Target, a DUF7688 domain-containing protein from Bacteroidales: MKTEIRQNGKVILSSTDDISIPMIFKNLCGKNFSGDEYRNYLRTVCRDIGVTTGAIEYYAYNVLIEKATIPEF

Starting design, a 94-residue minibinder: SKRNKLLKLLKEMMGSKYDKMSEKEQEKALVDLIVDYAEIDLLKVKKLKENGKKEEAEEMKKKMLKFLKEEVKKTKDPKNKEKLKEQIKLHEAV

The site runs from a target loop bearing Asp17, Asp18 and Ile19, across helical residues Pro22, Met23 and Lys26 and nearby Lys31 and Asn32, to a strand-and-loop patch spanning Tyr58 to Glu66. In the starting design, binder helix 1 covers the Asp17 loop and Met23, helix 3 crosses most of the site, and helix 4 meets target Met1 and Tyr61. All structures and changes in binding are computed, not measured. Each trial makes one or more replacements in the working design, the best binder up to that point, and is compared with it.

In trial 1, Asn51→Phe has essentially no predicted effect on binding to the target. Both side chains rest against target Val63 from helix 3, so the larger ring appears to add little. A salt bridge also appears between binder Lys17 and target Glu37, but the working design keeps Asn51.

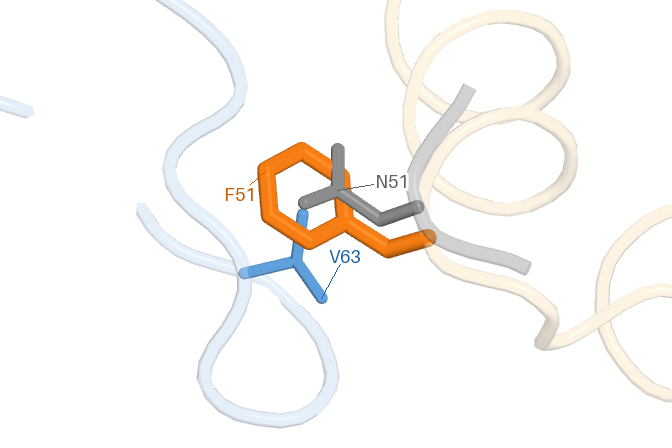
Asn51→Phe beside target Val63, with the old side chain in gray, the new one in orange and the target in blue. Throughout, dashed lines are the polar contacts of just the one model drawn; some don't hold up in repeat predictions, and the text doesn't count them.

For this binder, Glu39→Pro (trial 2) is predicted to hinder binding. Glu39 forms salt bridges with target Lys26 and Lys31, whereas the variant cannot be placed reliably on the target. Proline removes the charge and probably distorts helix 3 as well, so either effect could be responsible.

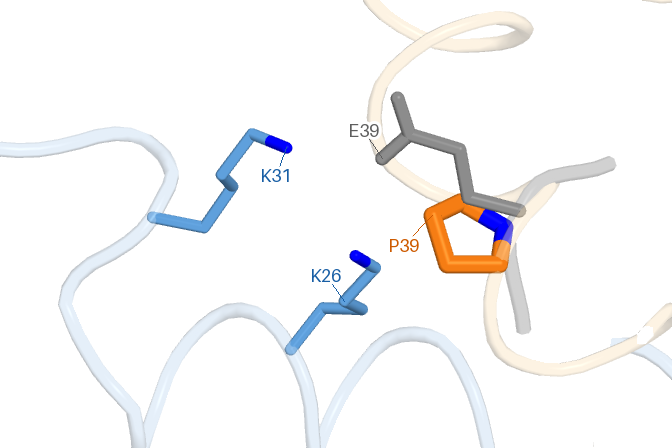
Glu39→Pro, overlaid on the earlier pose, with target Lys26 and Lys31.

The predicted affinity conferred by Glu50→Lys (trial 3) trails that of the working design. Glu50, in helix 3, has no persistent partner on the target, and the variant's binding mode is uncertain. The contacts do not explain the loss.

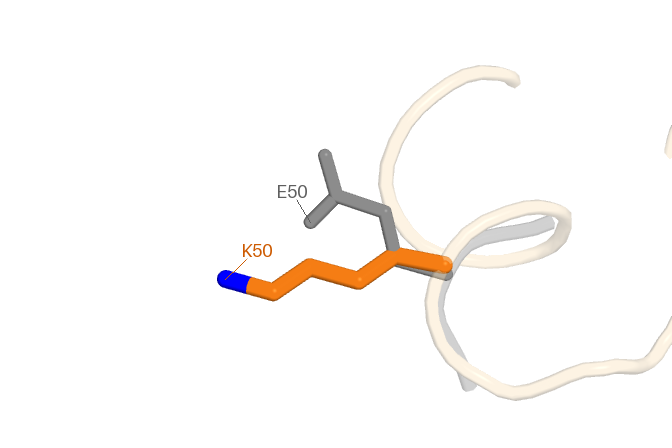
Glu50→Lys, overlaid on the earlier pose, with no target residue near enough to draw.

In trial 4, Leu7→Lys is computed to make little difference and is not retained. Neither residue engages the target consistently from this helix 1 position, which may be why the added charge is tolerated.

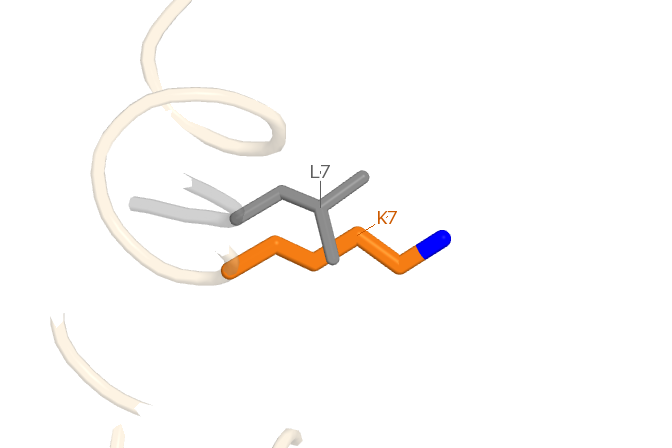
Leu7→Lys, with no target residue within drawing range.

The pair Leu6→Phe/Leu48→Asn (trial 5) is expected to hinder binding. Leu6 in helix 1 lies against target Ile19, and Leu48 in helix 3 against target Tyr61 and Val63; the variant has no dependable pose. Phenylalanine may crowd the first patch, and polar asparagine may cover the second poorly, but their effects cannot be separated.

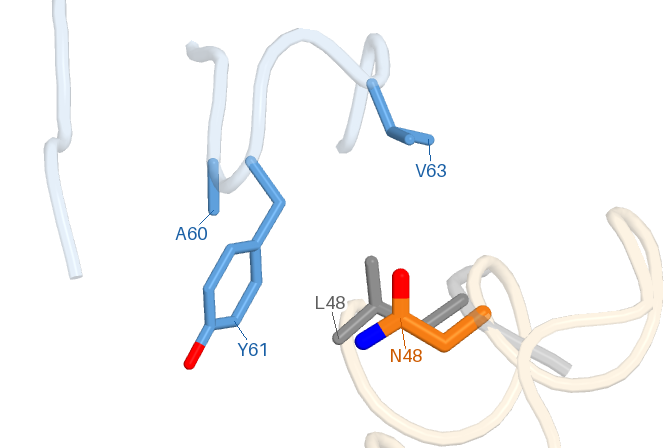
Leu48→Asn, overlaid on the earlier pose, with target Ala60, Tyr61 and Val63.

With Tyr37→Gly (trial 6), modelled affinity falls below that of the working design. The tyrosine reaches from helix 3 to cover target Ile19 and Met23, and without it the binder's placement is unclear. Glycine presumably leaves this hydrophobic surface bare and may also loosen the helix.

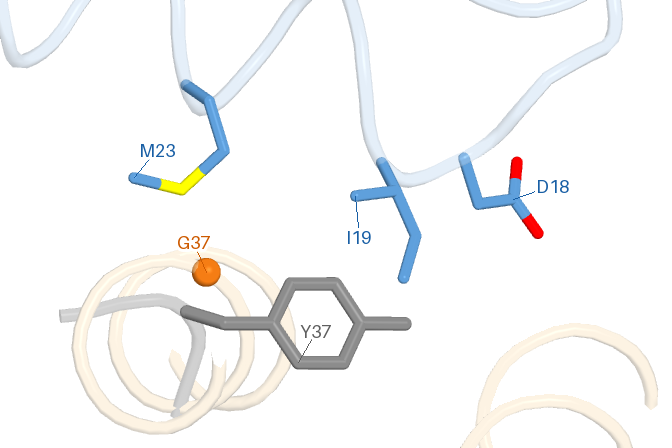
Tyr37→Gly with target Asp18, Ile19 and Met23.

In trial 7, Lys47→Leu is predicted to be unfavorable. Lys47, in helix 3, lies along target Ile65, while the variant yields no trustworthy complex. Although the partner is hydrophobic, a shorter, branched hydrocarbon seems a poor substitute for a long, flexible, charged side chain.

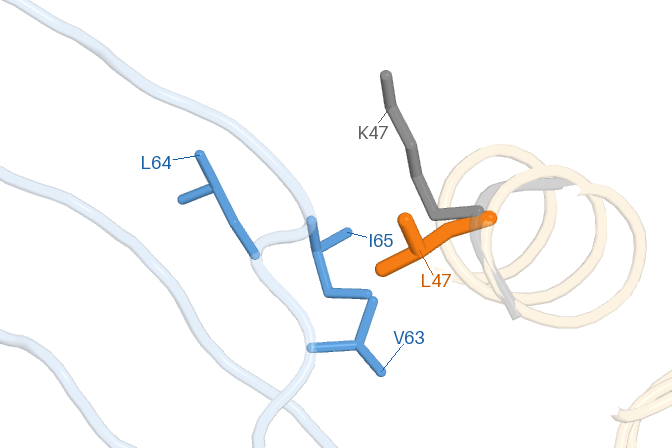
Lys47→Leu, overlaid on the earlier pose, with target Val63, Leu64 and Ile65.

For this binder, Asp36→Ile (trial 8) hinders modelled binding. From helix 3, Asp36 contacts target Lys31, pairs with its charge and hydrogen-bonds to target Asn32. The variant's contacts are unresolved, but an isoleucine side chain can supply neither polar interaction, which plausibly accounts for the loss.

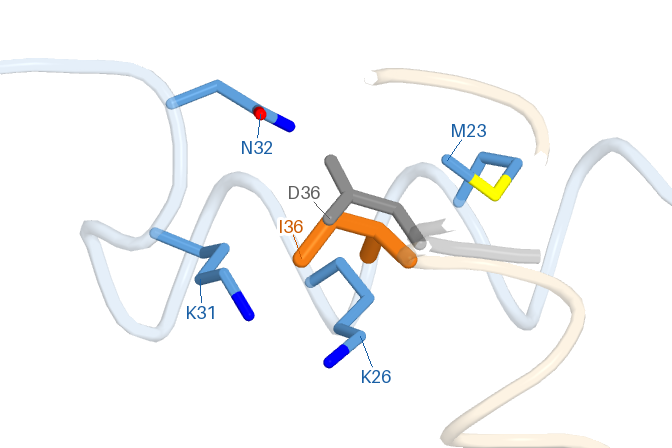
Asp36→Ile, overlaid on the earlier pose, with target Lys26, Lys31 and Asn32.

The affinity expected from Leu9→Arg (trial 9) is lower than that of the working design. Leu9, in helix 1, sits against target Met23, and the arginine variant is not docked with confidence. A charged group probably suits this nonpolar contact poorly.

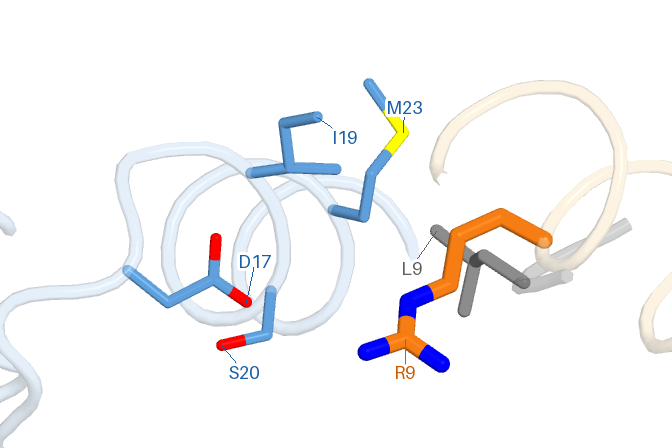
Leu9→Arg with target Asp17, Ile19, Ser20 and Met23.

In trial 10, Lys47→Tyr is computed to be unfavorable, so the working design is still the starting sequence. No reliable pose shows whether tyrosine preserves the lysine's contact with target Ile65. As with leucine, the loss of charge or flexibility may matter more than any added hydrophobic surface.

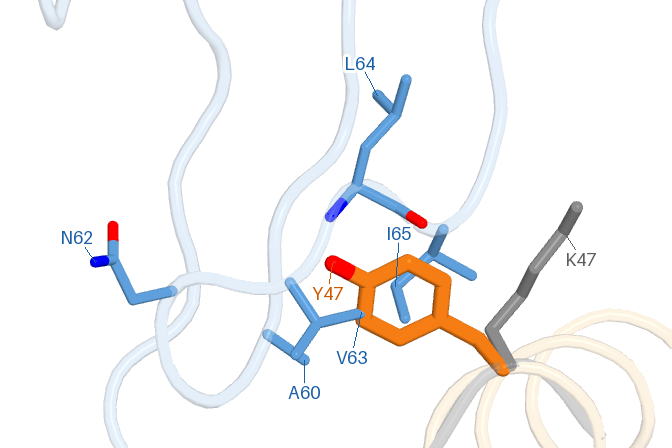
Lys47→Tyr, overlaid on the earlier pose, with target Ala60 and Asn62 through Ile65.

For this binder, Lys47→Arg (trial 11) is predicted to help binding and enters the working design. Arginine keeps the contact with target Ile65 and adds a hydrogen bond to its backbone. It shares lysine's charge and flexible stem, and its guanidinium group seems better able to reach the strand. Elsewhere, binder Lys17 gains a salt bridge to target Glu37, and binder Lys44 meets target Met1.

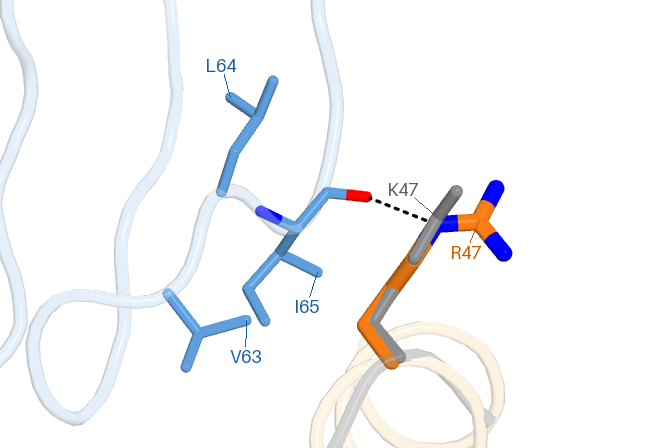
Lys47→Arg with target Val63, Leu64 and Ile65.

The computed affinity of Lys2→Ile/Arg47→Ile (trial 12) trails that of the working design. Lys2, in helix 1, forms a salt bridge with target Asp18 and leans on Ile19, while Arg47 bonds to the target Ile65 backbone. The variant's pose is uncertain. Isoleucine can reproduce neither polar interaction, and either replacement could cause the decline.

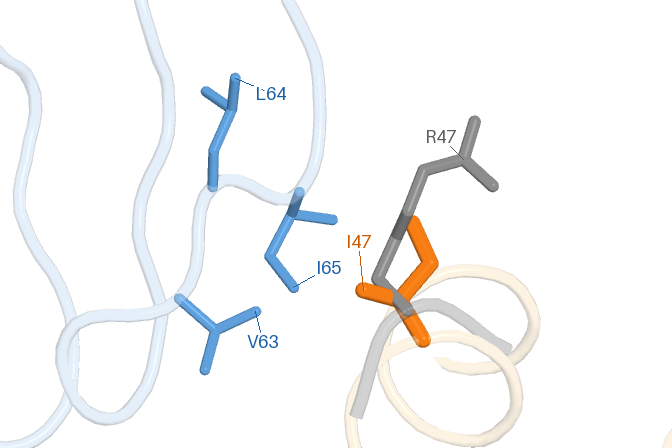
Arg47→Ile with target Val63, Leu64 and Ile65.

In trial 13, Lys2→Arg/Asp41→Gln is predicted to be favorable, and both replacements are kept. Arg2 preserves the salt bridge to target Asp18 and the contact with Ile19. In helix 3, Asp41 has no regular partner, and Gln41 only grazes target Asp18, Pro22 and Tyr58. Binder Met60 also trades its contact with target Tyr61 for one with Asp18. Arginine may pair better with Asp18, or removing a nearby negative charge may help, but neither replacement is tested alone.

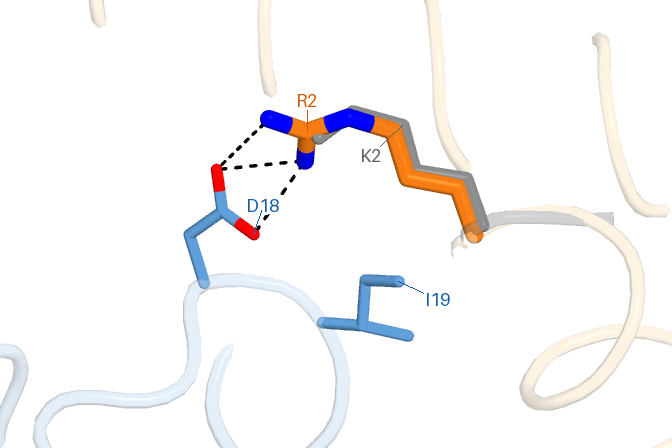
Lys2→Arg with target Asp18 and Ile19.

Leu48→Glu (trial 14) is expected to hinder binding severely. The leucine covers target Tyr61 and Val63, and no credible placement emerges with glutamate. Burying a carboxylate against these largely nonpolar side chains is probably costly. The pair containing Leu48→Asn is consistent with the same preference for a hydrophobic residue.

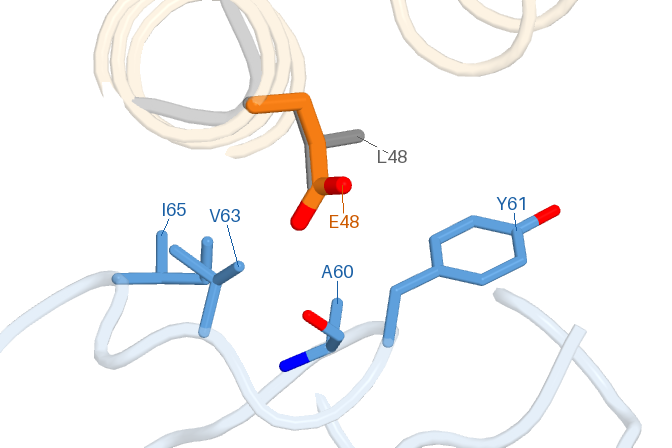
Leu48→Glu, overlaid on the earlier pose, with target Ala60, Tyr61, Val63 and Ile65.

With Arg47→Trp (trial 15), predicted affinity falls far below that of the working design. Arginine both lies against target Ile65 and bonds to its backbone, whereas the tryptophan complex is poorly defined. A bulky, neutral ring appears unable to do the same job, in keeping with the other uncharged residues tried here.

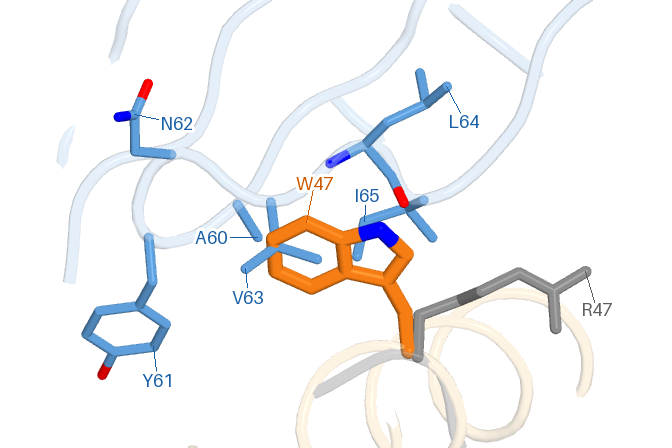
Arg47→Trp, overlaid on the earlier pose, with target Ala60 through Ile65.

In trial 16, Asp36→Ser is modelled as favorable and is carried forward. In the working design, Asp36 touches target Lys26 and Lys31 and forms a salt bridge with the latter; serine instead hydrogen-bonds to target Asn32. Binder Met13 gains a contact with target Phe33, and binder Met60 leaves target Asp18. Taken with the isoleucine result, this suggests that small size and polarity matter more here than charge.

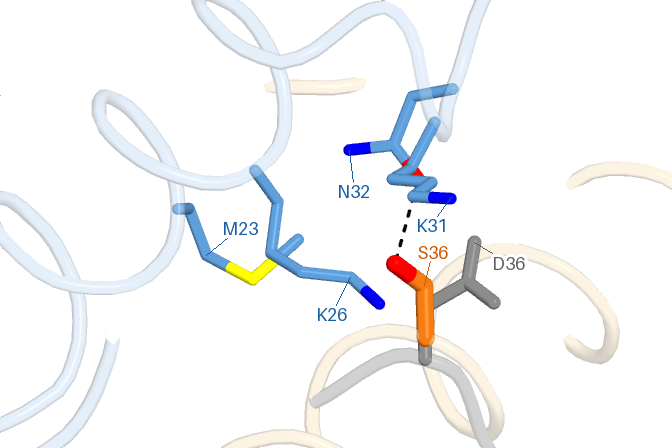
Asp36→Ser with target Met23, Lys26, Lys31 and Asn32.

For this binder, Met60→Glu (trial 17) is predicted to help binding and is retained. Met60, in helix 4, rests on target Met1, whereas glutamate lies against target Tyr61 and hydrogen-bonds to it. Binder Ser36 also gains hydrogen bonds to target Lys26, while binder Lys44 loses one to target Tyr58. The new bonds apparently outweigh both that loss and the approach of Glu60 to the similarly charged target Asp18.

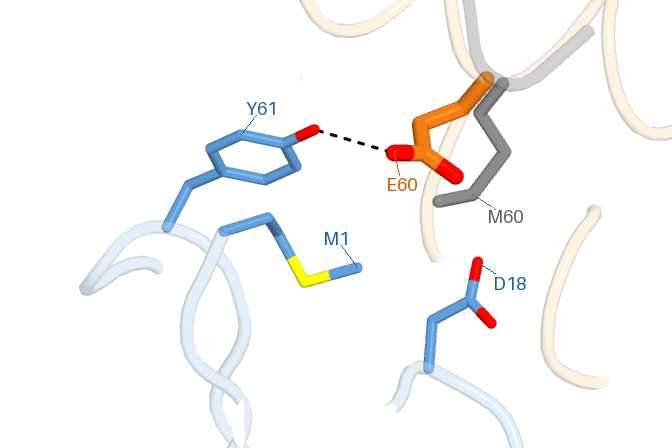
Met60→Glu with target Met1, Asp18 and Tyr61.

The best design overall carries Lys2→Arg/Asp36→Ser/Asp41→Gln/Lys47→Arg/Met60→Glu. It is predicted to bind far better than the starting design, and its interface is modelled with confidence.

Final design: SRRNKLLKLLKEMMGSKYDKMSEKEQEKALVDLIVSYAEIQLLKVKRLKENGKKEEAEEEKKKMLKFLKEEVKKTKDPKNKEKLKEQIKLHEAV

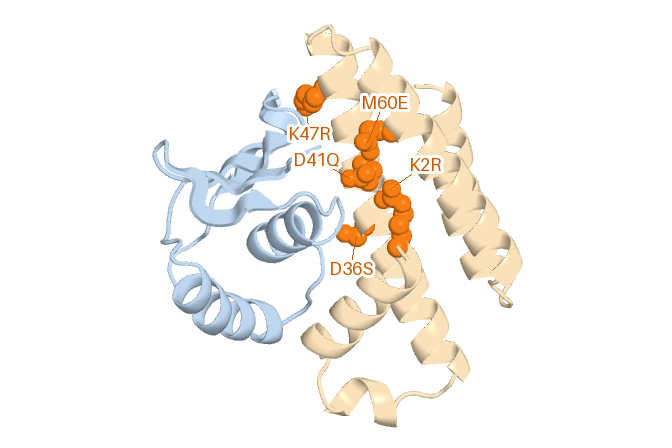
The final complex, with the target in pale blue, the binder in pale orange and side chains that differ from the start as orange spheres.

Against this target, the predictions favor a binder that covers the hydrophobic patches and surrounds them with polar contacts. Binder Leu6, Leu9, Leu33 and Tyr37 cover the surface formed by target Ile19 and Met23. Binder Ile40 sits among target Pro22, Phe25, Lys26 and Tyr58, and binder Leu48 covers target Tyr61 and Val63. Around these, the favored binder has basic residues at positions 2 and 5 for target Asp18 and Asp17, and an acid at 39 for target Lys26. It also has a small polar residue at 36 for target Lys26 and Asn32, arginine at 47 for the target Ile65 backbone, and glutamate at 60 for target Tyr61. Arg2 and Gln41 are supported only as a pair.

The predictions disfavor arginine at binder position 9, glycine at 37, isoleucine at 36, proline at 39 and, for unclear reasons, lysine at 50. Hydrophobic or aromatic residues at 47 also fare poorly, and tryptophan there and glutamate at 48 bring especially large predicted losses.